# Designing a minibinder for acyl-coenzyme A thioesterase 13

The target is acyl-coenzyme A thioesterase 13 from Petrosaviidae.

Target sequence: MGEDEGDSKGAAARRWLESMVAKPPSQPSSSSTSRVVGDGGFFNALTLWDLRVSLTHAGRALCSFRVPRHLTDSDGNWIPGAMSTVIDLVGAAAILSEKGELRVSADMDITYLSPAKIDDEVEVDARVLGHKGRVSAVLVELRKKRNGERVALGKLWMASGRPLIKSSKL

Starting binder: MRMRVKYVDPEIPKNNQPAIDWLDDEYEERIKELREAGDEEGIRAAQAEYRQLRFKWEVAGQAPPEQ

Modelled complex:
Amino acid sequence: MGEDEGDSKGAAARRWLESMVAKPPSQPSSSSTSRVVGDGGFFNALTLWDLRVSLTHAGRALCSFRVPRHLTDSDGNWIPGAMSTVIDLVGAAAILSEKGELRVSADMDITYLSPAKIDDEVEVDARVLGHKGRVSAVLVELRKKRNGERVALGKLWMASGRPLIKSSKL
Amino acid sequence: MRMRVKYVDPEIPKNNQPAIDWLDDEYEERIKELREAGDEEGIRAAQAEYRQLRFKWEVAGQAPPEQ
């Protein structure tokens, strides 16, 4: 049984997600400060905060995440925008774990089912459902880890960028 | 990108202003750091990322519950 990596795409997806969870330093200290975080960017890292990756393999990405105060409203409820951002990014990781390339959401259809509070642990479970041409369908579920209650469900249509697609004439 | 949202539970938050205020403060501080470092490309990247994130945090595809 390959206990290391027989799965280079899964490892790439894990590395991509993990590169986004490092909290940026509050001050750059060296001269090479032109880029503080990797592919995920500085502000995506604030949304992912302390996301932990359990599995990235063959079109699935399973993560866990504890809701921090800065991502909640005045009642301590995890804000929908942060939920959508986590859905988008972990959905992209699911594609990366299967195809070895990033795709971006062309459509996001999100249903918010129940609230999650400060310090709730949430599972983020993304699965590729299939492909049609250059578009992939991904399903992402957010659920509370303690009791399995569903928090949100995202259906994503994610596409690869092909630069020649609009060079038909000019 | 198109984004459609539906809220099933009325307790799902619709007032994100404190979180938005926090994000705006983080943005201003980040831009200041990048300017002090002379990192013009970093400024453009941070601005673009911030706009996308702020859009999602405001849930801009969400209409007030009129219908």

All structures and binding outcomes here are predicted from computer models of the complex rather than measured.

## D9→E

What happens when the binder's loop residue D9 becomes the longer glutamate?

Prediction: The design comes out behind the starting binder, which serves as the reference. D9 only grazes target Y112 through P115, and with E9 the binder cannot be placed reliably. Such faint contacts do not explain the setback.

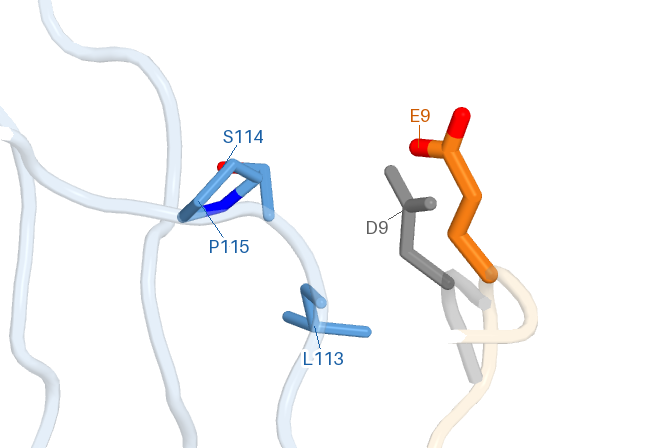
D9→E beside target L113, S114 and P115, with the old side chain gray, the new one orange and the target's residues blue. Here and below, any dashes link polar atoms that lie close in one sampled model; some don't hold up in repeat predictions, and the text doesn't count them.

## E33→D + L34→M

How does the binder fare with a shorter acid and a methionine in its first helix?

Prediction: It falls behind the reference. Neither original residue has a consistent partner on the target, yet the modelled pose becomes uncertain. Aspartate may weaken the helix, but the two changes cannot be separated.

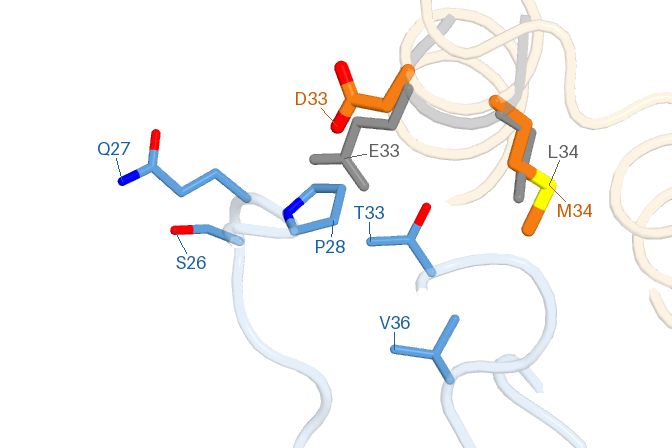
E33→D + L34→M laid onto the earlier pose, near target S26, Q27, P28, T33 and V36.

## E49→Y + K56→R

What do tyrosine and arginine do in the binder's second helix?

Prediction: The design is about level with the reference, which stays. Binder E49 lies against target G41 and F43 and hydrogen-bonds to the backbone of F42, F43 and N44, whereas Y49 rests on target D39 and G40. Binder R56 keeps the salt bridge to target D88 while shifting from T85 to S84, and binder R30 loses target F43. Gains and losses may cancel.

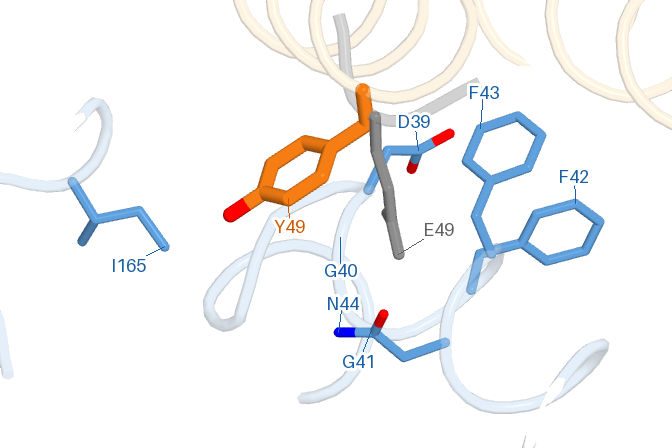
E49→Y with target D39 through N44 and I165.

## E49→N

What if binder E49 becomes asparagine instead?

Prediction: This design comes out ahead and becomes the reference. N49 keeps the hydrogen bonds to the backbone of target F42 and F43, bonds to N44, and adds G40 to its contacts. Binder M3 and K56 also settle against target M108. A shorter, uncharged side chain may fit better at the start of this target helix.

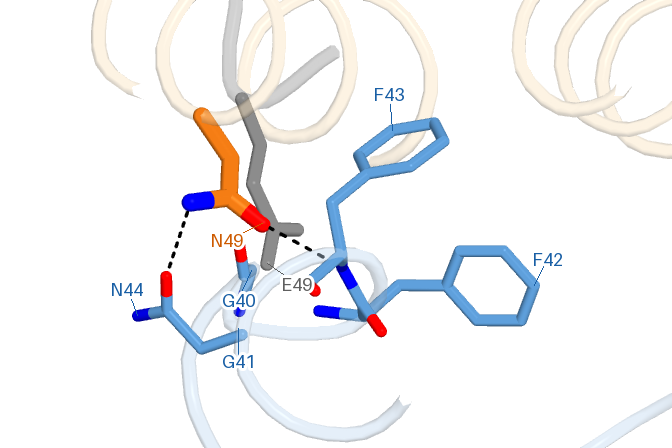
E49→N with target G40 through N44.

## A45→T + N49→W

How do threonine and tryptophan fare a turn apart in the binder's second helix?

Prediction: The pair ends up behind, so N49 stays. Binder position 45 skims the target before and after. W49 reaches target M20 and G40 but gives up the hydrogen bonds to F42, F43 and N44, and binder K56 loses target M108. The ring may be too bulky here, though threonine, which is less suited to helices than alanine, could contribute.

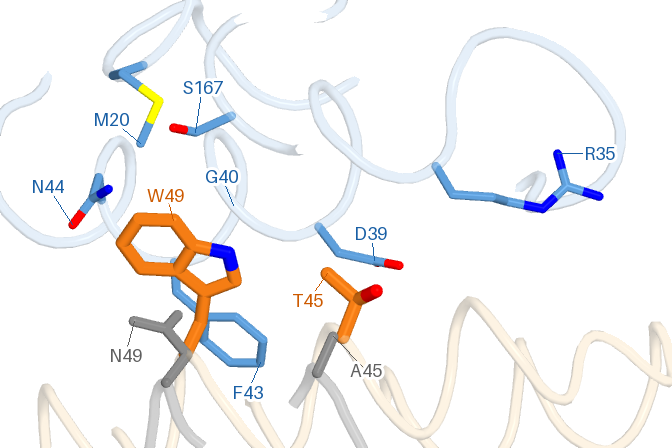
A45→T + N49→W among target residues including M20, D39, G40, F43 and N44.

## Y7→N + N16→L

What follows from putting asparagine in the binder's strand and leucine in its first helix?

Prediction: The design trails the reference. Binder Y7 lies against target P80 and Y112, while N7 only brushes Y112. L16 makes firmer contact with target I79 and P80 than N16 does, but binder K56 loses target M108. Losing the aromatic ring plausibly outweighs anything leucine adds.

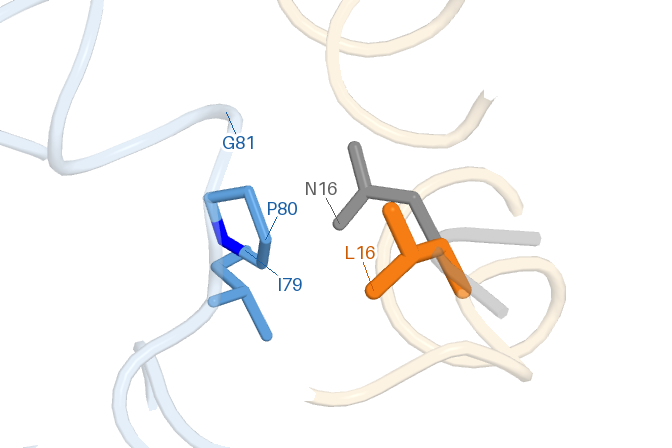
N16→L beside target I79, P80 and G81.

## R30→K

Does it matter which positive residue sits at position 30 of the binder's first helix?

Prediction: Lysine comes out behind arginine. Both rest on target F42 and F43. Elsewhere, binder N16 gains target I79 and binder K56 loses target M108. Arginine's flat end group may suit the aromatic rings better, though the contacts do not settle this.

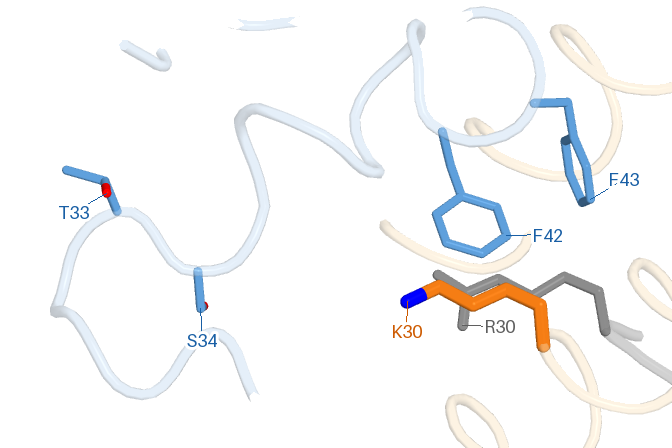
R30→K with target T33, S34, F42 and F43.

## L53→I + G61→K

What is the effect of isoleucine and lysine in the binder's second helix?

Prediction: Together they move the design ahead, and both enter the reference. I53 keeps leucine's contacts with target F43 and T85 and adds T47, while binder W57 gains target T47 and L71. Position 61 has no lasting contact either way, though replacing glycine may steady the helix. Either change, or both, could be responsible.

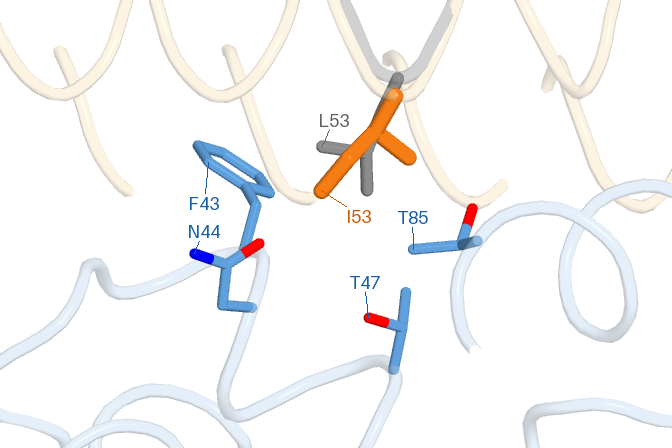
L53→I with target F43, N44, T47 and T85.

## E11→Q

What happens when the binder's loop residue E11 loses its charge?

Prediction: The result is essentially a tie, and E11 stays. Both side chains sit at the fringe of target N77 and P115, suggesting that this charge matters little. Binder W57 loses target T47 at no apparent cost.

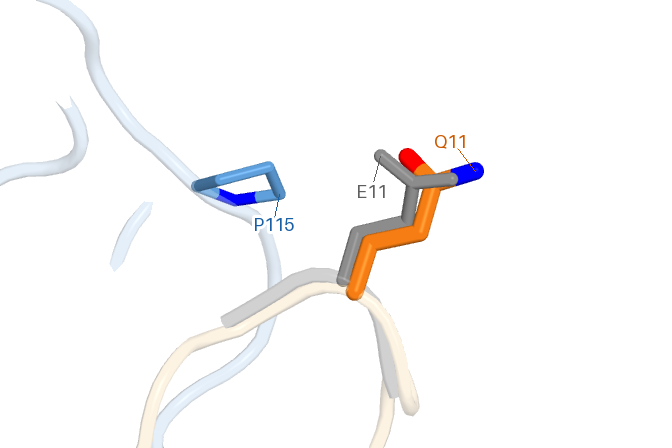
E11→Q near target P115.

## E26→L

How does leucine compare with glutamate at position 26 of the binder's first helix?

Prediction: The two finish about even, leaving the reference unchanged. Each leans on target L46, and binder W57 again loses target T47. The carbon portion of glutamate may already supply what this contact needs.

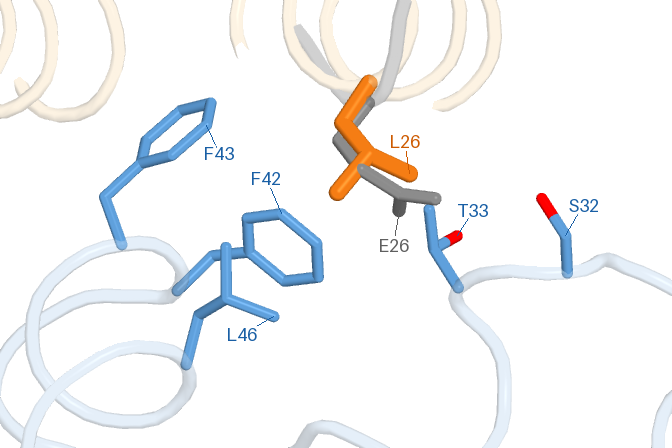
E26→L with target S32, T33, F42, F43 and L46.

## M3→F

What does an aromatic ring do at position 3 of the binder's strand?

Prediction: It puts the design behind. M3 touches target M108, and F3 reaches S84 and I110 as well. Binder E33 gains a salt bridge to target R35 and binder K56 meets target T85, while binder W57 loses target T47. The mostly richer contacts do not explain the outcome, and touching more of the target need not improve predicted binding.

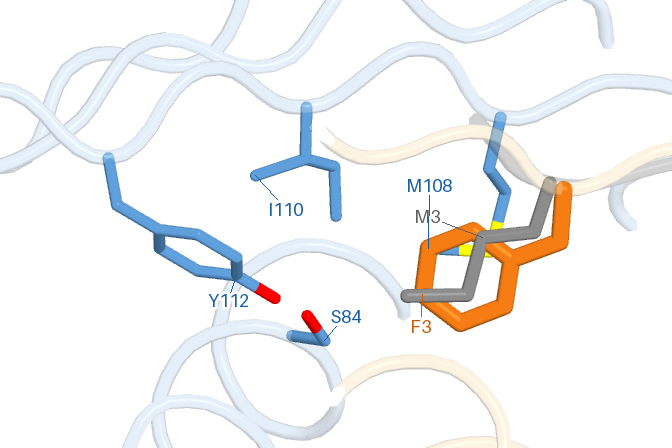
M3→F with target S84, M108, I110 and Y112.

## N16→L

How does leucine at binder position 16 fare with Y7 left in place?

Prediction: The design pulls ahead and becomes the reference. N16 only skirts target I79, P80 and G81, whereas L16 sits against P80. Binder A60 gains target Y112, although binder W22 and W57 lose target L46 and T47, respectively. A nonpolar side chain probably suits the proline ring, and this result points to Y7→N as the likely liability in the earlier pair.

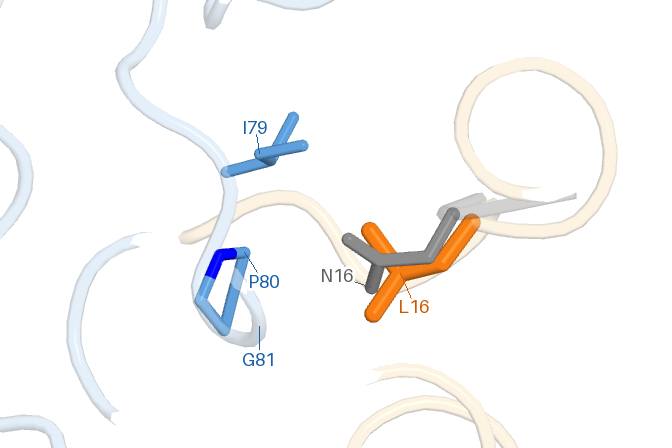
N16→L with target I79, P80 and G81.

## I53→V

What if I53 in the binder's second helix is trimmed to valine?

Prediction: The design holds roughly level, and I53 is retained. Valine keeps target F43 but no longer reaches T85. Meanwhile binder W22 regains target L46, and binder N49 picks up target G41 and a hydrogen bond to the F42 backbone, which may compensate.

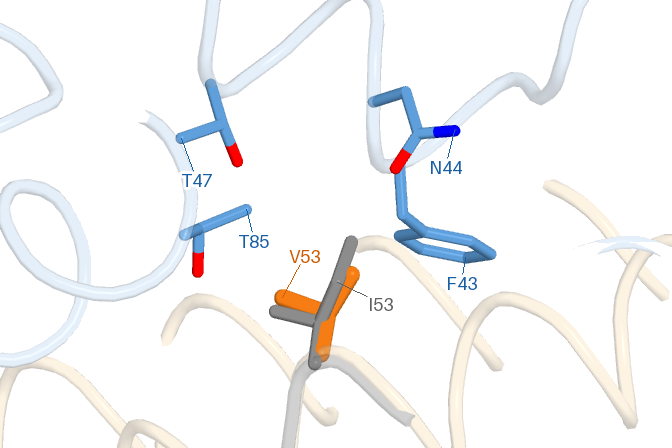
I53→V with target F43, N44, T47 and T85.

## A60→G

What comes of removing the methyl group of A60 in the binder's second helix?

Prediction: Glycine lands behind the reference. Alanine nestles against target P80 and Y112, while glycine holds no contact, although binder W22 recovers target L46. Both the lost nonpolar contact and a more flexible helix could contribute.

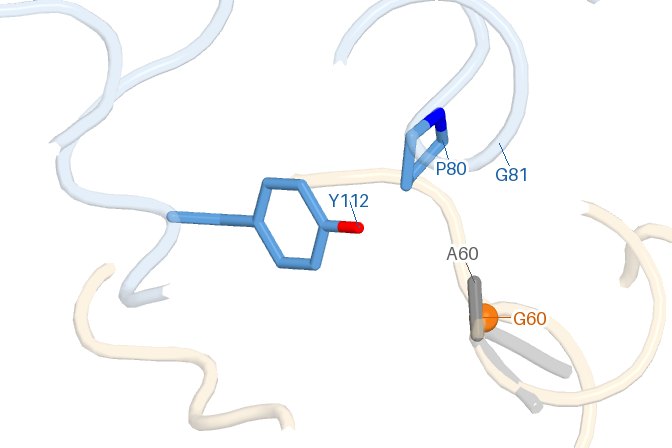
A60→G beside target P80, G81 and Y112.

## N49→S

How does serine compare with asparagine at binder position 49?

Prediction: Neither comes out clearly ahead, so N49 remains. Asparagine hydrogen-bonds to target F43 and N44, which serine hardly reaches. Binder W22, A46 and I53 gain target L46, F43 and T47, respectively, while binder E26 loses L46. Being small and uncharged may count for more here than any particular hydrogen bond.

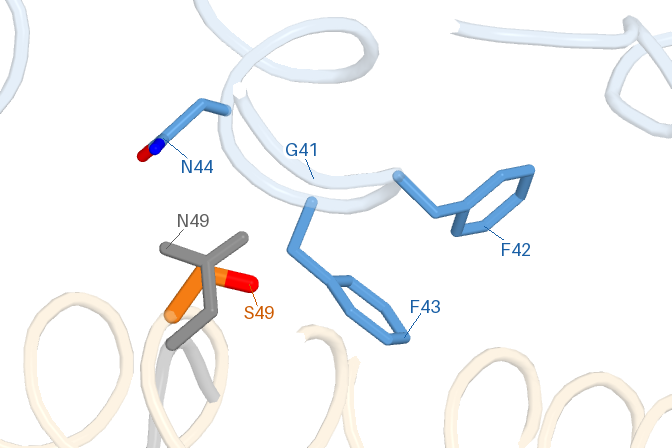
N49→S with target G41 through N44.

## Y27→W

What happens with a larger ring at position 27 of the binder's first helix?

Prediction: The design drops behind. Tyrosine and tryptophan both lie against target F43, so the contacts offer no explanation. The larger ring may fit less comfortably among the binder's own side chains.

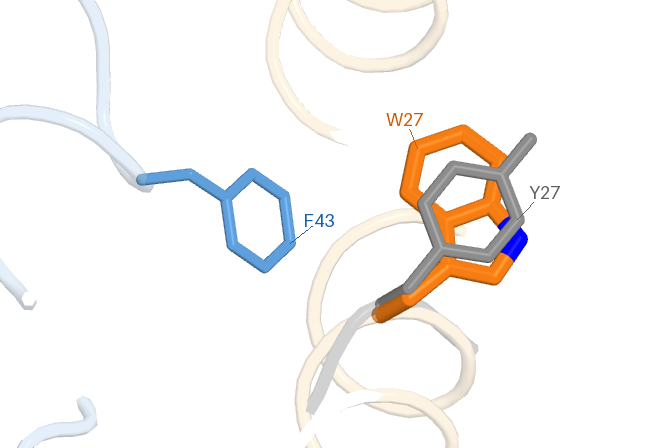
Y27→W beside target F43.

## L23→H

What if histidine replaces L23 in the same binder helix?

Prediction: This design comes out far behind. L23 presses against target F43, and with histidine no dependable pose emerges. A polar ring probably disrupts the hydrophobic cluster around that phenylalanine, or the binder's own fold.

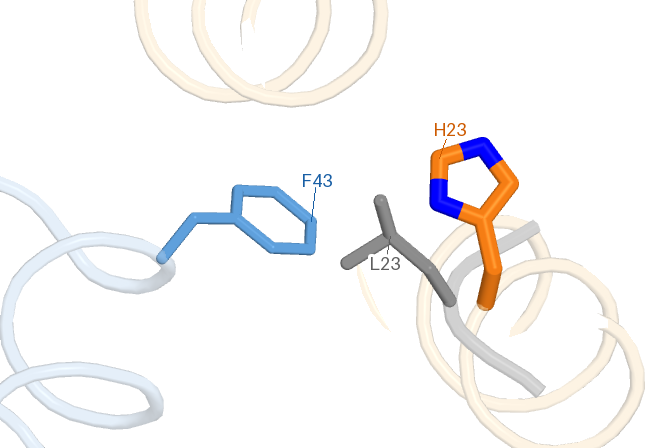
L23→H laid onto the earlier pose, beside target F43.

## V5→P

How does the binder's strand respond to proline at position 5?

Prediction: The design trails by a wide margin. V5 rests on target Y112, while proline has no stable contact. Binder D9 loses target S114 and P115, and binder I12 also loses P115, despite gains at binder W22 and N49. Proline restricts the backbone and lacks an amide hydrogen, so it likely distorts the strand and the loop beyond it.

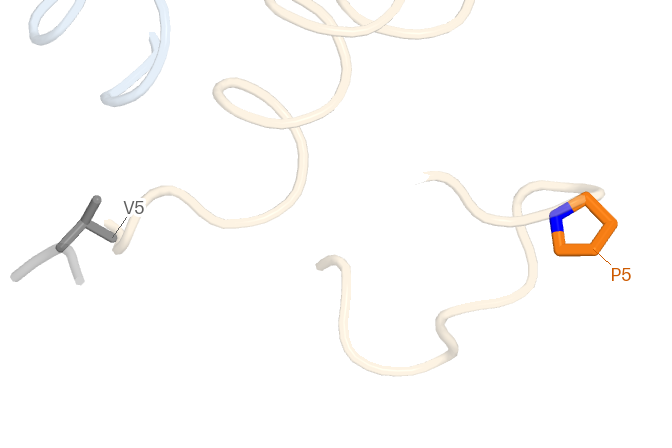
V5→P with the old binder laid onto the new pose and no target residue close enough to draw.

## W57→M

What is the effect of methionine in place of W57 in the binder's second helix?

Prediction: It leaves the design far behind. W57 fits against target L71, I79, G81 and A82, and hydrogen-bonds to T85 and the G81 backbone. Methionine keeps only the packing against I79 and G81. Binder L16 gains target I79, but binder D9 and P13 lose contacts. A flexible chain apparently cannot replace the broad ring and its hydrogen bonding.

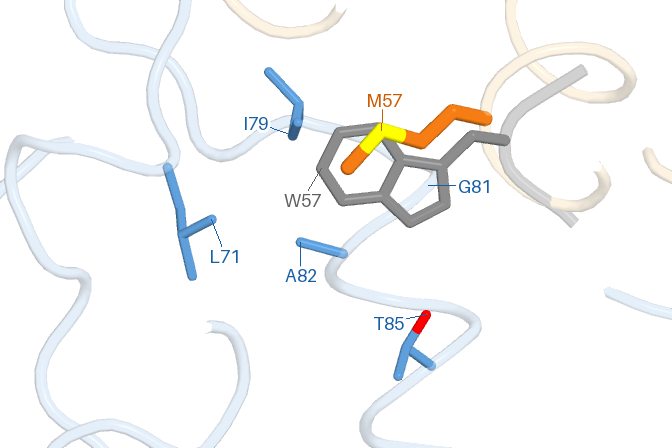
W57→M with target L71, I79, G81, A82 and T85.

## Which design leads overall?

The best design carries N16→L + E49→N + L53→I + G61→K. It comes out far ahead of the starting binder in the prediction, and its interface is modelled with confidence.

Final binder: MRMRVKYVDPEIPKNLQPAIDWLDDEYEERIKELREAGDEEGIRAAQANYRQIRFKWEVAKQAPPEQ

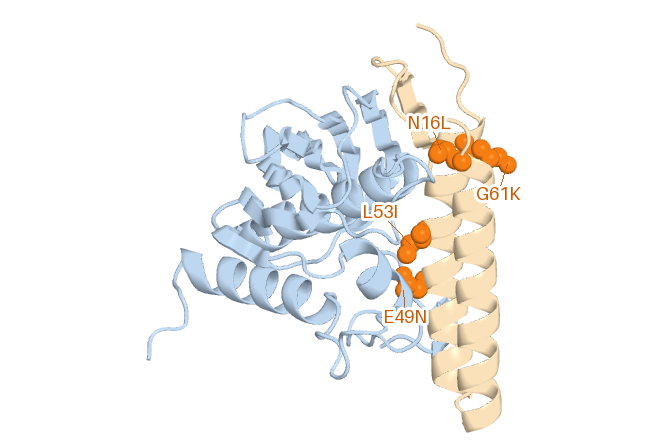
The final complex, with the target pale blue, the binder pale orange and the side chains that differ from the start as orange spheres.

## What does this target want from a binder?

The predictions favor a strand that pairs with the target's own, using the backbone of binder R2, R4, K6 and V8 to hydrogen-bond with target A106, M108, I110 and Y112. Around target P80 and Y112, they favor nonpolar or aromatic side chains, supplied by binder V5, Y7, L16 and A60.

On the helices, they favor tryptophan at binder position 57, beside target G81, and a hydrophobic cluster of binder L23, Y27, Y50 and I53 around target F43, with arginine at binder position 30 against target F42. Binder position 49 does best with a small, neutral, polar residue, and position 53 tolerates valine. Binder R4, E33 and K56 add modelled salt bridges to target D109, R35 and D88, respectively.

The predictions argue most strongly against proline at binder position 5, histidine at 23 and methionine at 57. They also disfavor extra bulk at 3 or 27, glutamate at 9, lysine at 30 and glycine at 60.